Variants of a minibinder against bleomycin resistance protein

The target is the bleomycin resistance protein from Alphaproteobacteria.

Target sequence: MLNSVCPILPSRDFDATSAFYDLLSFREVARFDAEGYLILVRDNVEIHFFNHPQHDSEASEHGAFVRVEDAMDLSESFGPLNLRTEGIPRFAKAENKPWGVCELEIVDPDGNLLRMGHIVDEE

Starting binder sequence: GNSKKLKLTITLTDAAGEEHIYEARIVEDGSVSLKTAESVAYYAYRKKIGYDDSPDNEIVKLSHTVEEL

Structure prediction before any mutation:
């Protein structure tokens, strides 16, 4: 039985990463400065970062799909944050996708794409 | 918030008797397990030695200390 997975994503600057995810109600729970490793948590979701100062955020293909209970409610909770809707970083509001998932999109400062969604029931 | 920040010091002792020290700032609230932090230290060690599997590089002891910041 598999249980869960923690994405391990690039970060050029841990202070910038931690500050951005703090807006999304993540907390920094561990940092290894010398080894270049950072761990952030929200609810039951744990995301790891490795320090990569040469990372190209514009060309990044890193990301994760995060299963959430209700992507619409989560999306509304981000509304007051006035996040950018274009460029890097950015936020795209939740919408029902053609493949049966309701999901929002976050692109963090390093170009990592977080898709946060839930499967829409067929009924 | 009121979560305490701690200094975790992990010591890896190799088969040659050398100690390798890894330090982290962690929070007391239990969000990150000790085993997760030890895994980070272990793979940092593996990267440091270039993934060289020489017998002297084998970790034979792992220990830790925790202190309040």
């Amino acid at each position: 039985m598999l249980n869960s997975v923690c994405p391990i994503l690039p970060s050029r600057d841990f202070d910038a990463t931690s500050a951005f995810y703090d807006l999304l109600s993540f907390r920094e729970v561990a940092r290894f400065d010398a080894e270049g490793y950072l761990i952030l948590v929200r609810d039951n979701v744990e995301i790891h970062f490795f320090n990569h100062p040469q990372h190209d955020s514009e060309a990044s293909e890193h990301g994760a799909f995060v299963r959430v209970e209700d992507a619409m409610d989560l999306s509304e909770s981000f509304g007051p944050l006035n996040l950018r809707t274009e460029g890097i970083p950015r936020f795209a509001k939740a919408e029902n996708k053609p493949w049966g998932v309701c999901e929002l999109e976050i692109v963090d400062p390093d170009g990592n794409l977080l898709r946060m969604g839930h499967i829409v029931d067929e009924e | 918030g009121n979560s305490k920040k701690l200094k975790l010091t992990i010591t890896l002792t190799d088969a040659a008797g050398e100690e390798h020290i890894y330090e982290a700032r962690i929070v007391e609230d239990g969000s990150v397990s000790l085993k997760t932090a030890e895994s980070v230290a272990y793979y940092a060690y593996r990267k440091k030695i270039g993934y060289d599997d020489s017998p002297d590089n084998e970790i034979v002891k792992l220990s830790h200390t925790v202190e309040e910041l």

All structures and effects on binding are computed estimates, presumably reasonable but not measured.

Val27 to Arg, when placed in the starting binder, our first template, leaves predicted binding about where it was. Val27, in the binder's second strand, rests against target Val29 and shares a backbone hydrogen bond with it. Arg touches target Glu28 and Val29 but drops that bond. Binder Ser31 also loses its hydrogen bond to target Arg27, and binder Val32 its contact with target Ile39. The new contact may offset these losses. The template keeps Val27.

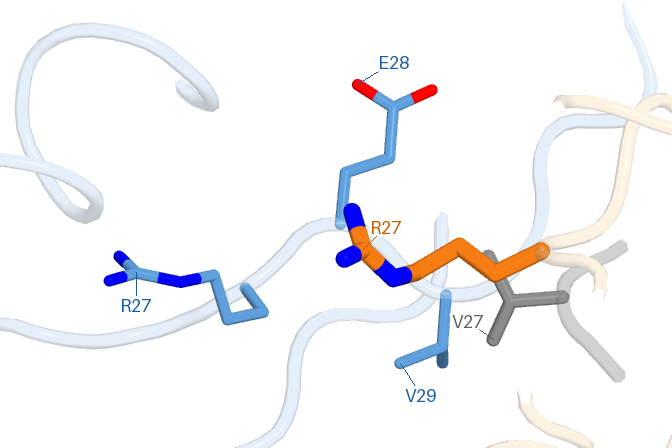
Binder Val27 to Arg beside target Arg27, Glu28 and Val29, with the old side chain gray, the new one orange and target residues blue. In every panel, a dashed line is a polar contact in that particular model; the description keeps to bonds found in a majority of the models.

With Val40 to Arg in place, predicted binding is far weaker than for the template. Val40 sits in the binder's first helix, against the aromatic rings of target Phe32 and Tyr37. The candidate has no reliable modelled position on the target, so its contacts cannot be read. A long, charged side chain probably fits poorly where a compact, nonpolar one meets those rings. Val40 stays.

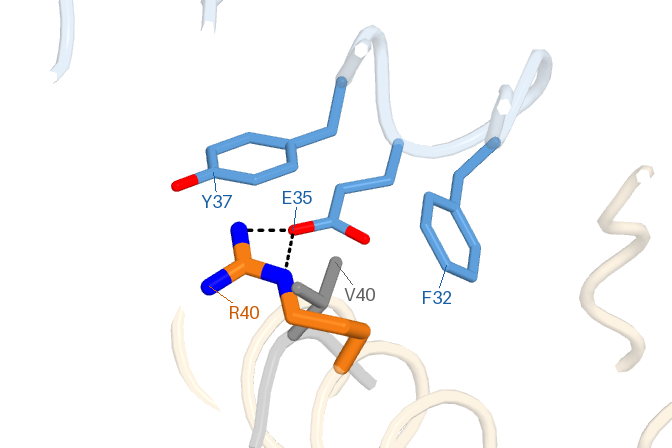
Binder Val40 to Arg, with target Phe32, Glu35 and Tyr37.

In the candidate combining Ala24 to Met and Ser31 to Met, the modelled interaction is greatly weakened. In the template, Ala24 on the second strand lies against target Phe32, while Ser31, in a loop, touches target Val29 and hydrogen bonds to target Arg27. Neither Met can be placed with confidence. Crowding at binder position 24 is plausible, but either swap could be responsible, and both are dropped.

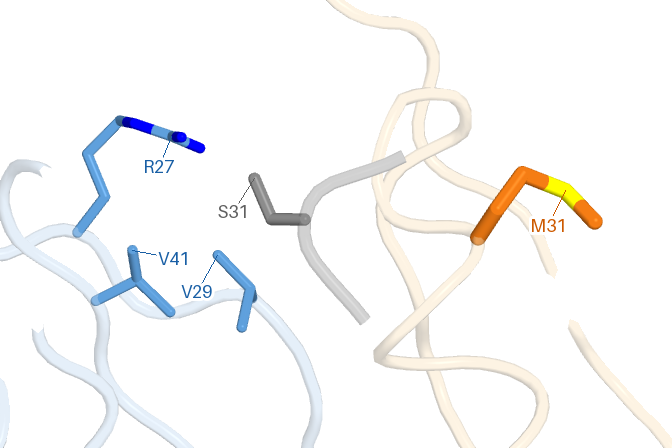
Binder Ser31 to Met, laid onto the template's pose, with target Arg27, Val29 and Val41.

Tyr22 to His gives a binder predicted to be on par with the template. Tyr22, in the second strand, leans on target Glu35. His keeps that contact and adds a hydrogen bond to the same residue. Polar groups give up bonds to water when they pair, which may be why the extra bond brings no clear gain. The template keeps Tyr22.

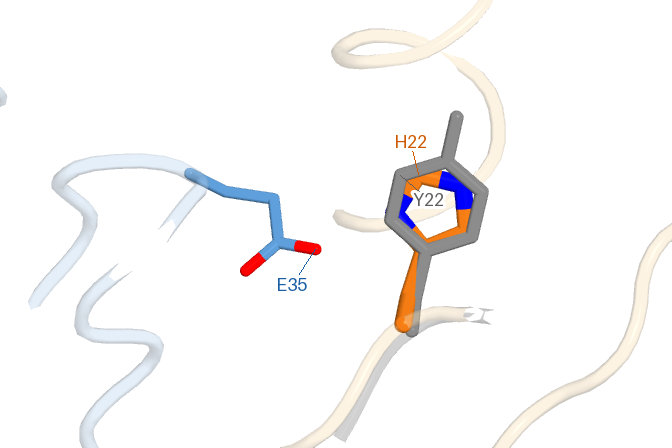
Binder Tyr22 to His, with target Glu35.

The thing to know about Glu23 to Arg together with Ala24 to Gln is that the pair sharply weakens the predicted interaction. Binder Glu23 only grazes target Arg31, Phe32 and Glu35, whereas its strand neighbour Ala24 sits against the Phe32 ring. How the candidate docks is uncertain. Gln may be too large and polar for that spot, though a cost from the charge reversal cannot be excluded. Neither swap is kept.

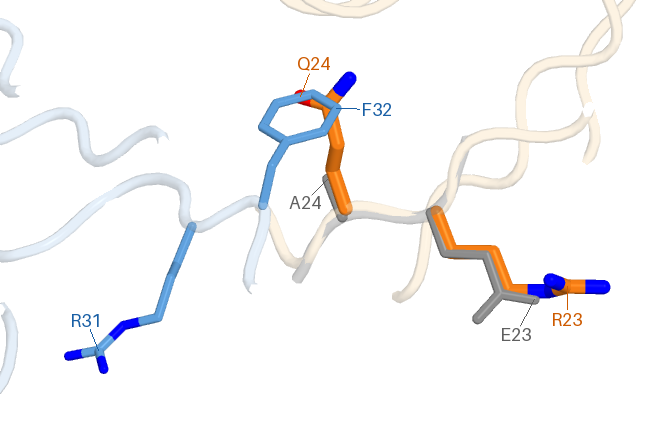
Binder Glu23 to Arg and Ala24 to Gln, laid onto the template's pose, with target Arg31 and Phe32.

Glu23 to Val with Ser31 to Tyr is expected to make a looser binder than the template. The first swap removes a charge at the fringe of the interface. The second puts a bulky ring where the small Ser meets target Arg27 and Val29. No dependable arrangement of the complex emerges, so the contacts cannot show which swap matters. The template is unchanged.

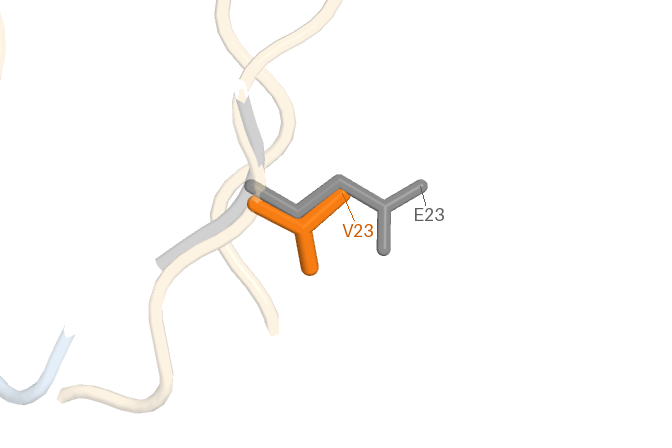
Binder Glu23 to Val, with no target residue close enough to be drawn.

Ala44 to Ser, when placed in the template, leaves computed binding essentially unmoved. Both side chains touch target Glu35 from the binder's first helix, so there seems to be room for a small hydroxyl group. Elsewhere, the salt bridge between binder Arg25 and target Asp33 disappears without an evident penalty. Ala44 stays.

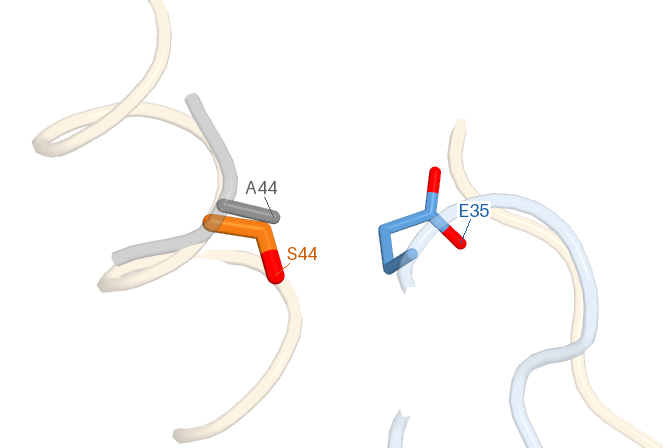
Binder Ala44 to Ser, with target Glu35.

With Arg25 to Leu in place, predicted binding is about the same as for the template. Arg25, in the second strand, makes a backbone hydrogen bond with target Arg31. Its side chain forms a salt bridge with target Asp33 but also lies near the positive charge of that same Arg31. Leu keeps only the backbone bond, and losing an attraction along with a repulsion may roughly cancel. The swap is not taken up.

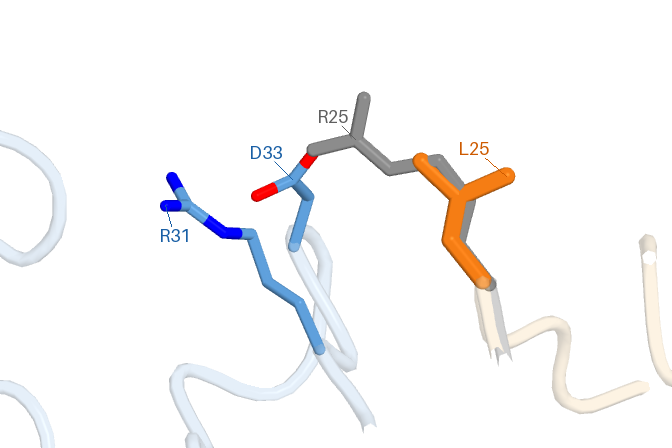
Binder Arg25 to Leu, with target Arg31 and Asp33.

In the candidate with Arg25 to Glu and Thr65 to Glu, the modelled interaction is preserved. Binder Glu25 holds the backbone bond to target Arg31 but forms no salt bridge with it, despite the opposite charge. Position 65, in the binder's third strand, has no lasting target contact before or after. Binder Ser31 loses its bond to target Arg27, and binder Val32 comes away from target Ile39. Neither swap is carried forward.

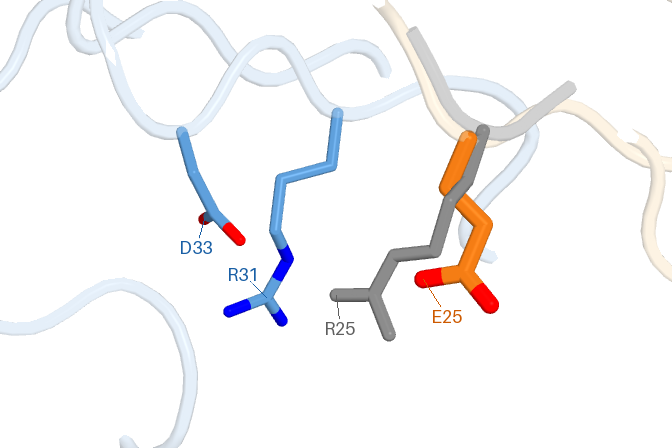
Binder Arg25 to Glu, with target Arg31 and Asp33.

Val40 to Glu gives what is predicted to be a poorer binder than the template. The contact of Val with target Phe32 and Tyr37 gives way to a complex too uncertain to interpret. Both charges have now fared badly here, Glu less severely than Arg, which suggests that this aromatic patch prefers a nonpolar partner. Val40 is retained.

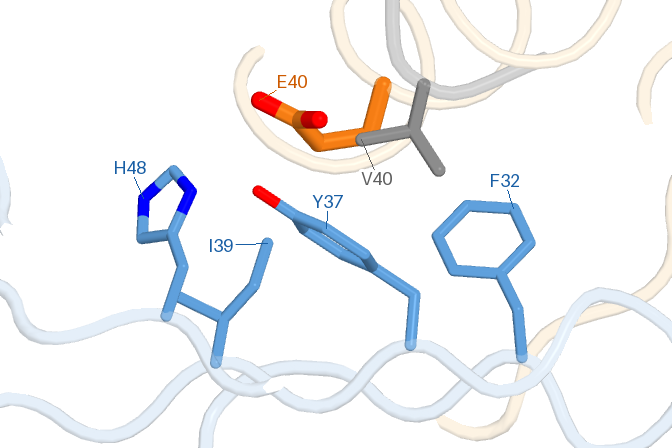
Binder Val40 to Glu, with target Phe32, Tyr37, Ile39 and His48.

The thing to know about Arg25 to Thr is that it strengthens the predicted interaction. Thr keeps the backbone bond to target Arg31 and sheds both the nearby like charge and the salt bridge to target Asp33, while binder Val32 loses touch with target Ile39. Relief of repulsion alone cannot explain the gain, since Leu and Glu remove it too. Thr branches close to the backbone and tends to favor strands, so it may steady the pairing with the target. This candidate becomes the template.

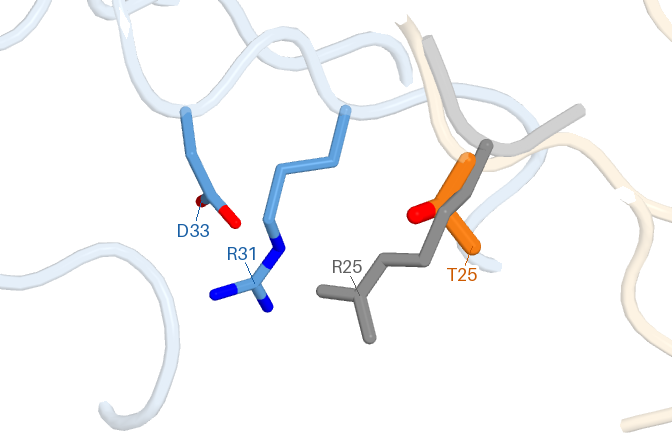
Binder Arg25 to Thr, with target Arg31 and Asp33.

Ala24 to Ser with Thr25 to Ser is expected to make a much looser binder than the new template. The old residues supply a contact with target Phe32 and the backbone bond to target Arg31, and the candidate finds no trustworthy placement. A hydroxyl beside the ring could be costly, as could the loss of branching in the strand, but the effects are not separated. Ala24 and Thr25 stay.

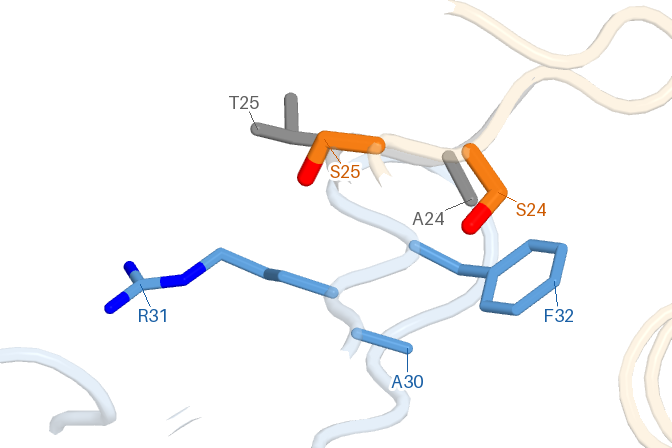
Binder Ala24 to Ser and Thr25 to Ser, with target Ala30, Arg31 and Phe32.

Ile26 to Met, when placed in the template, shifts predicted binding unfavorably. Ile26, in the second strand, presses on target Ala30, whereas Met only brushes target Val29 and Ala30. Binder Val32 also loses the contact it has with target Ala30 in this template. Both side chains are nonpolar, so shape is the likely difference, with branched Ile filling the space better than flexible Met. Ile26 stays.

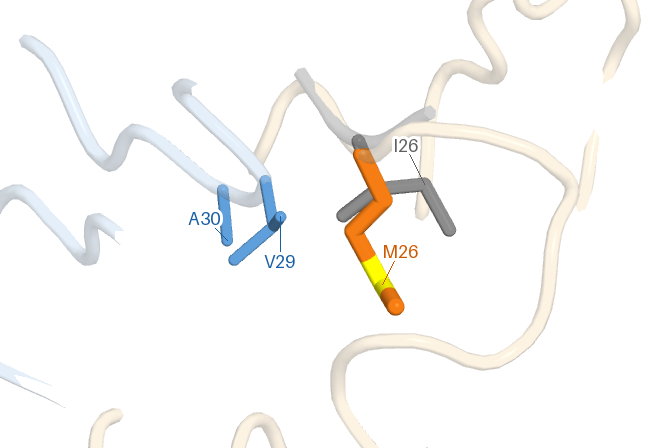
Binder Ile26 to Met, with target Val29 and Ala30.

With Ala24 to Glu and Ser31 to Asn in place, computed binding is far weaker than for the template. Binder Ala24 meets target Phe32, and binder Ser31 meets target Arg27 and Val29, but the contacts of their replacements are unresolved. A larger, charged group against the aromatic ring is the more suspect change, although this pair cannot establish that. The template stands.

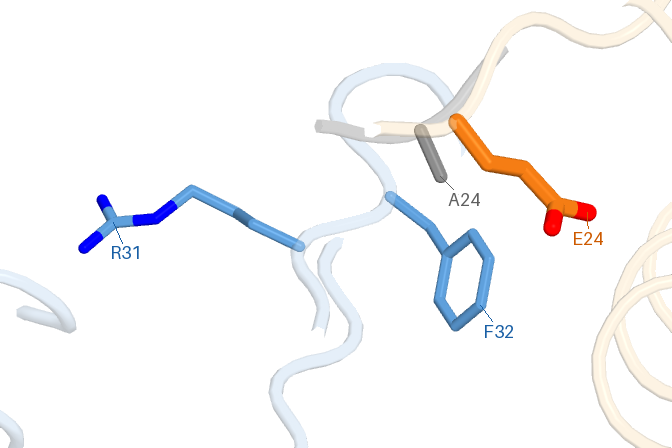
Binder Ala24 to Glu, with target Arg31 and Phe32.

In the Ala24 to Phe candidate, the predicted interaction is severely weakened. A ring might seem a natural partner for target Phe32, yet replacing the methyl group that touches it leaves no convincing docked structure. This single swap shows that a change at binder position 24 is enough for a large loss, probably because the strand lies too close to the target to admit a ring. The swap is dropped.

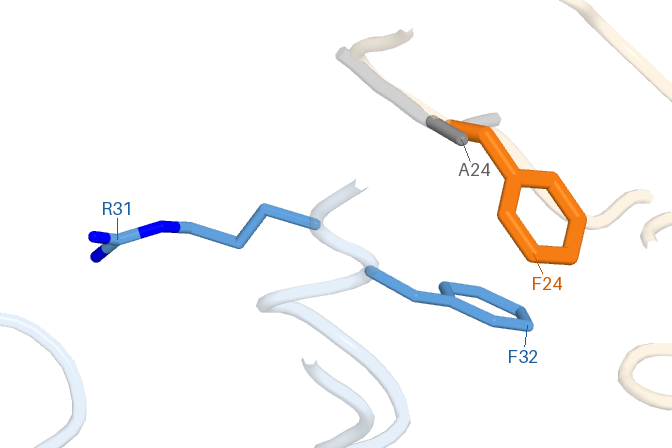
Binder Ala24 to Phe, with target Arg31 and Phe32.

Ala24 to Leu gives a binder predicted to be much poorer than the template. Leu is nonpolar and smaller than Phe, but it too cannot be reliably seated where Ala meets target Phe32. Every candidate that replaces Ala24 has fared far worse, and the two single swaps point to a tight limit on size. Ala24 stays.

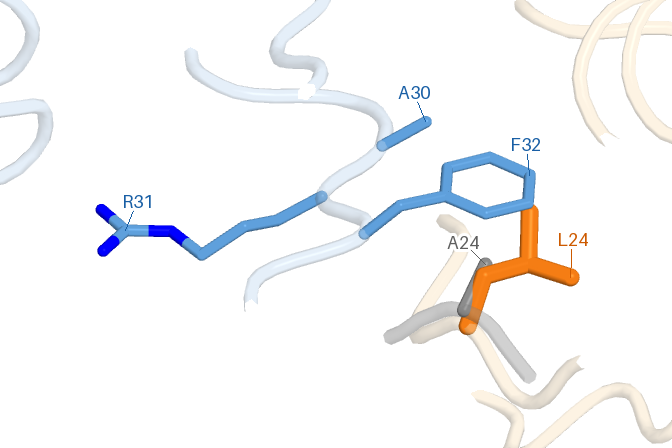
Binder Ala24 to Leu, with target Ala30, Arg31 and Phe32.

The thing to know about Ala37 to Leu is that it greatly strengthens the modelled interaction. Binder Ala37 already touches target Phe32 from the first helix, and Leu meets the same ring with a larger nonpolar surface. Binder Val32 also trades its contact with target Ala30 for one with target Ile39. There appears to be spare room on the helix side of the ring, which Leu fills. This candidate becomes the template, carrying Thr25 and Leu37.

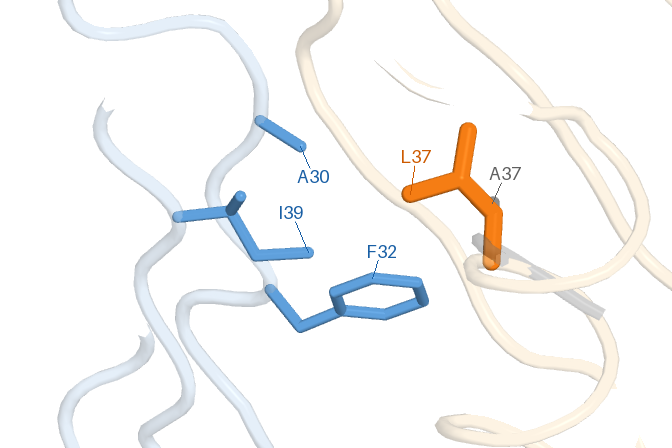
Binder Ala37 to Leu, with target Ala30, Phe32 and Ile39.

Ser31 to Asn with Tyr43 to Glu is expected to make a tighter binder than the template. In this template, Ser31 only skims target Arg27, Val29, Val41 and Glu46. Asn settles against target Val41 and hydrogen bonds to the backbone of target Asp43, while binder Asp29 loses its salt bridge to target Arg27. Binder position 43, in the first helix, has no persistent target contact as Tyr or Glu. The contacts suggest Asn as the source of the gain, but neither swap is tested alone. Both are kept.

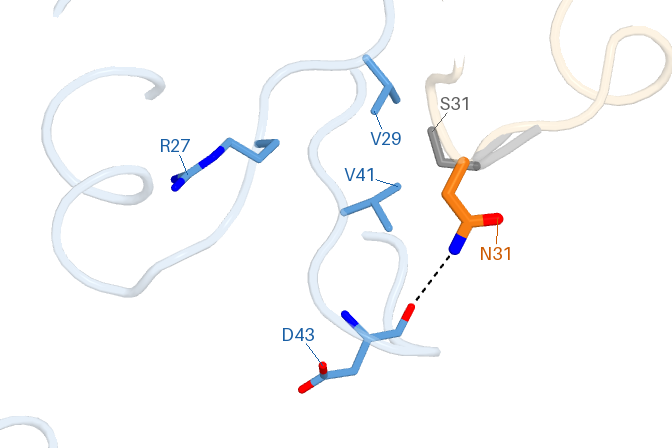
Binder Ser31 to Asn, with target Arg27, Val29, Val41 and Asp43.

The best design overall carries Arg25 to Thr, Ser31 to Asn, Ala37 to Leu and Tyr43 to Glu. It is predicted to bind far better than the start, and its interface is modelled with confidence.

Final binder sequence: GNSKKLKLTITLTDAAGEEHIYEATIVEDGNVSLKTLESVAYEAYRKKIGYDDSPDNEIVKLSHTVEEL

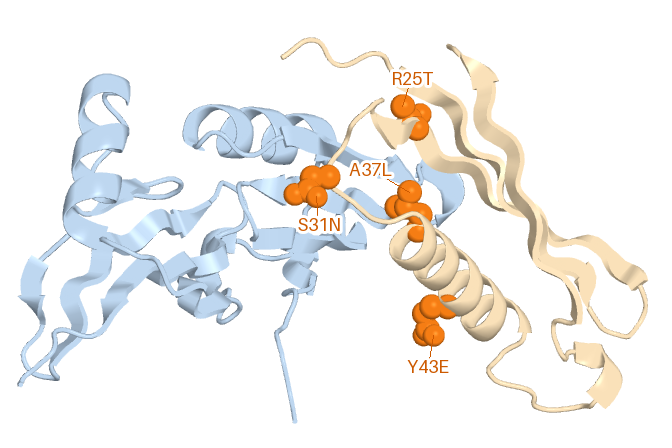
The whole final complex, with the target pale blue, the binder pale orange and the side chains that differ from the start as orange spheres.

The predictions favor a binder that pairs a strand with the target's backbone and surrounds target Phe32 with nonpolar side chains of well-matched size. Binder Thr25 and Val27 make the backbone bonds to target Arg31 and Val29, with Thr preferred over Arg, Leu or Glu at position 25. Around target Phe32, the favored binder residues are a small Ala at 24, a larger Leu at 37 and Val at 40, which also meets target Tyr37. Branched Ile at binder position 26 covers target Ala30, and binder Val32 lies against target Val29 and Ile39.

Polar side chains suit other parts of the site. Binder Asn31, favored in company with Glu43, reaches target Val41 and the backbone of target Asp43. Beside target Glu35, the binder tolerates Tyr or His at 22 and Ala or Ser at 44, and the starting salt bridges appear dispensable. The predictions argue against bulk at binder position 24, charge of either sign at 40, and flexible Met in place of Ile at 26.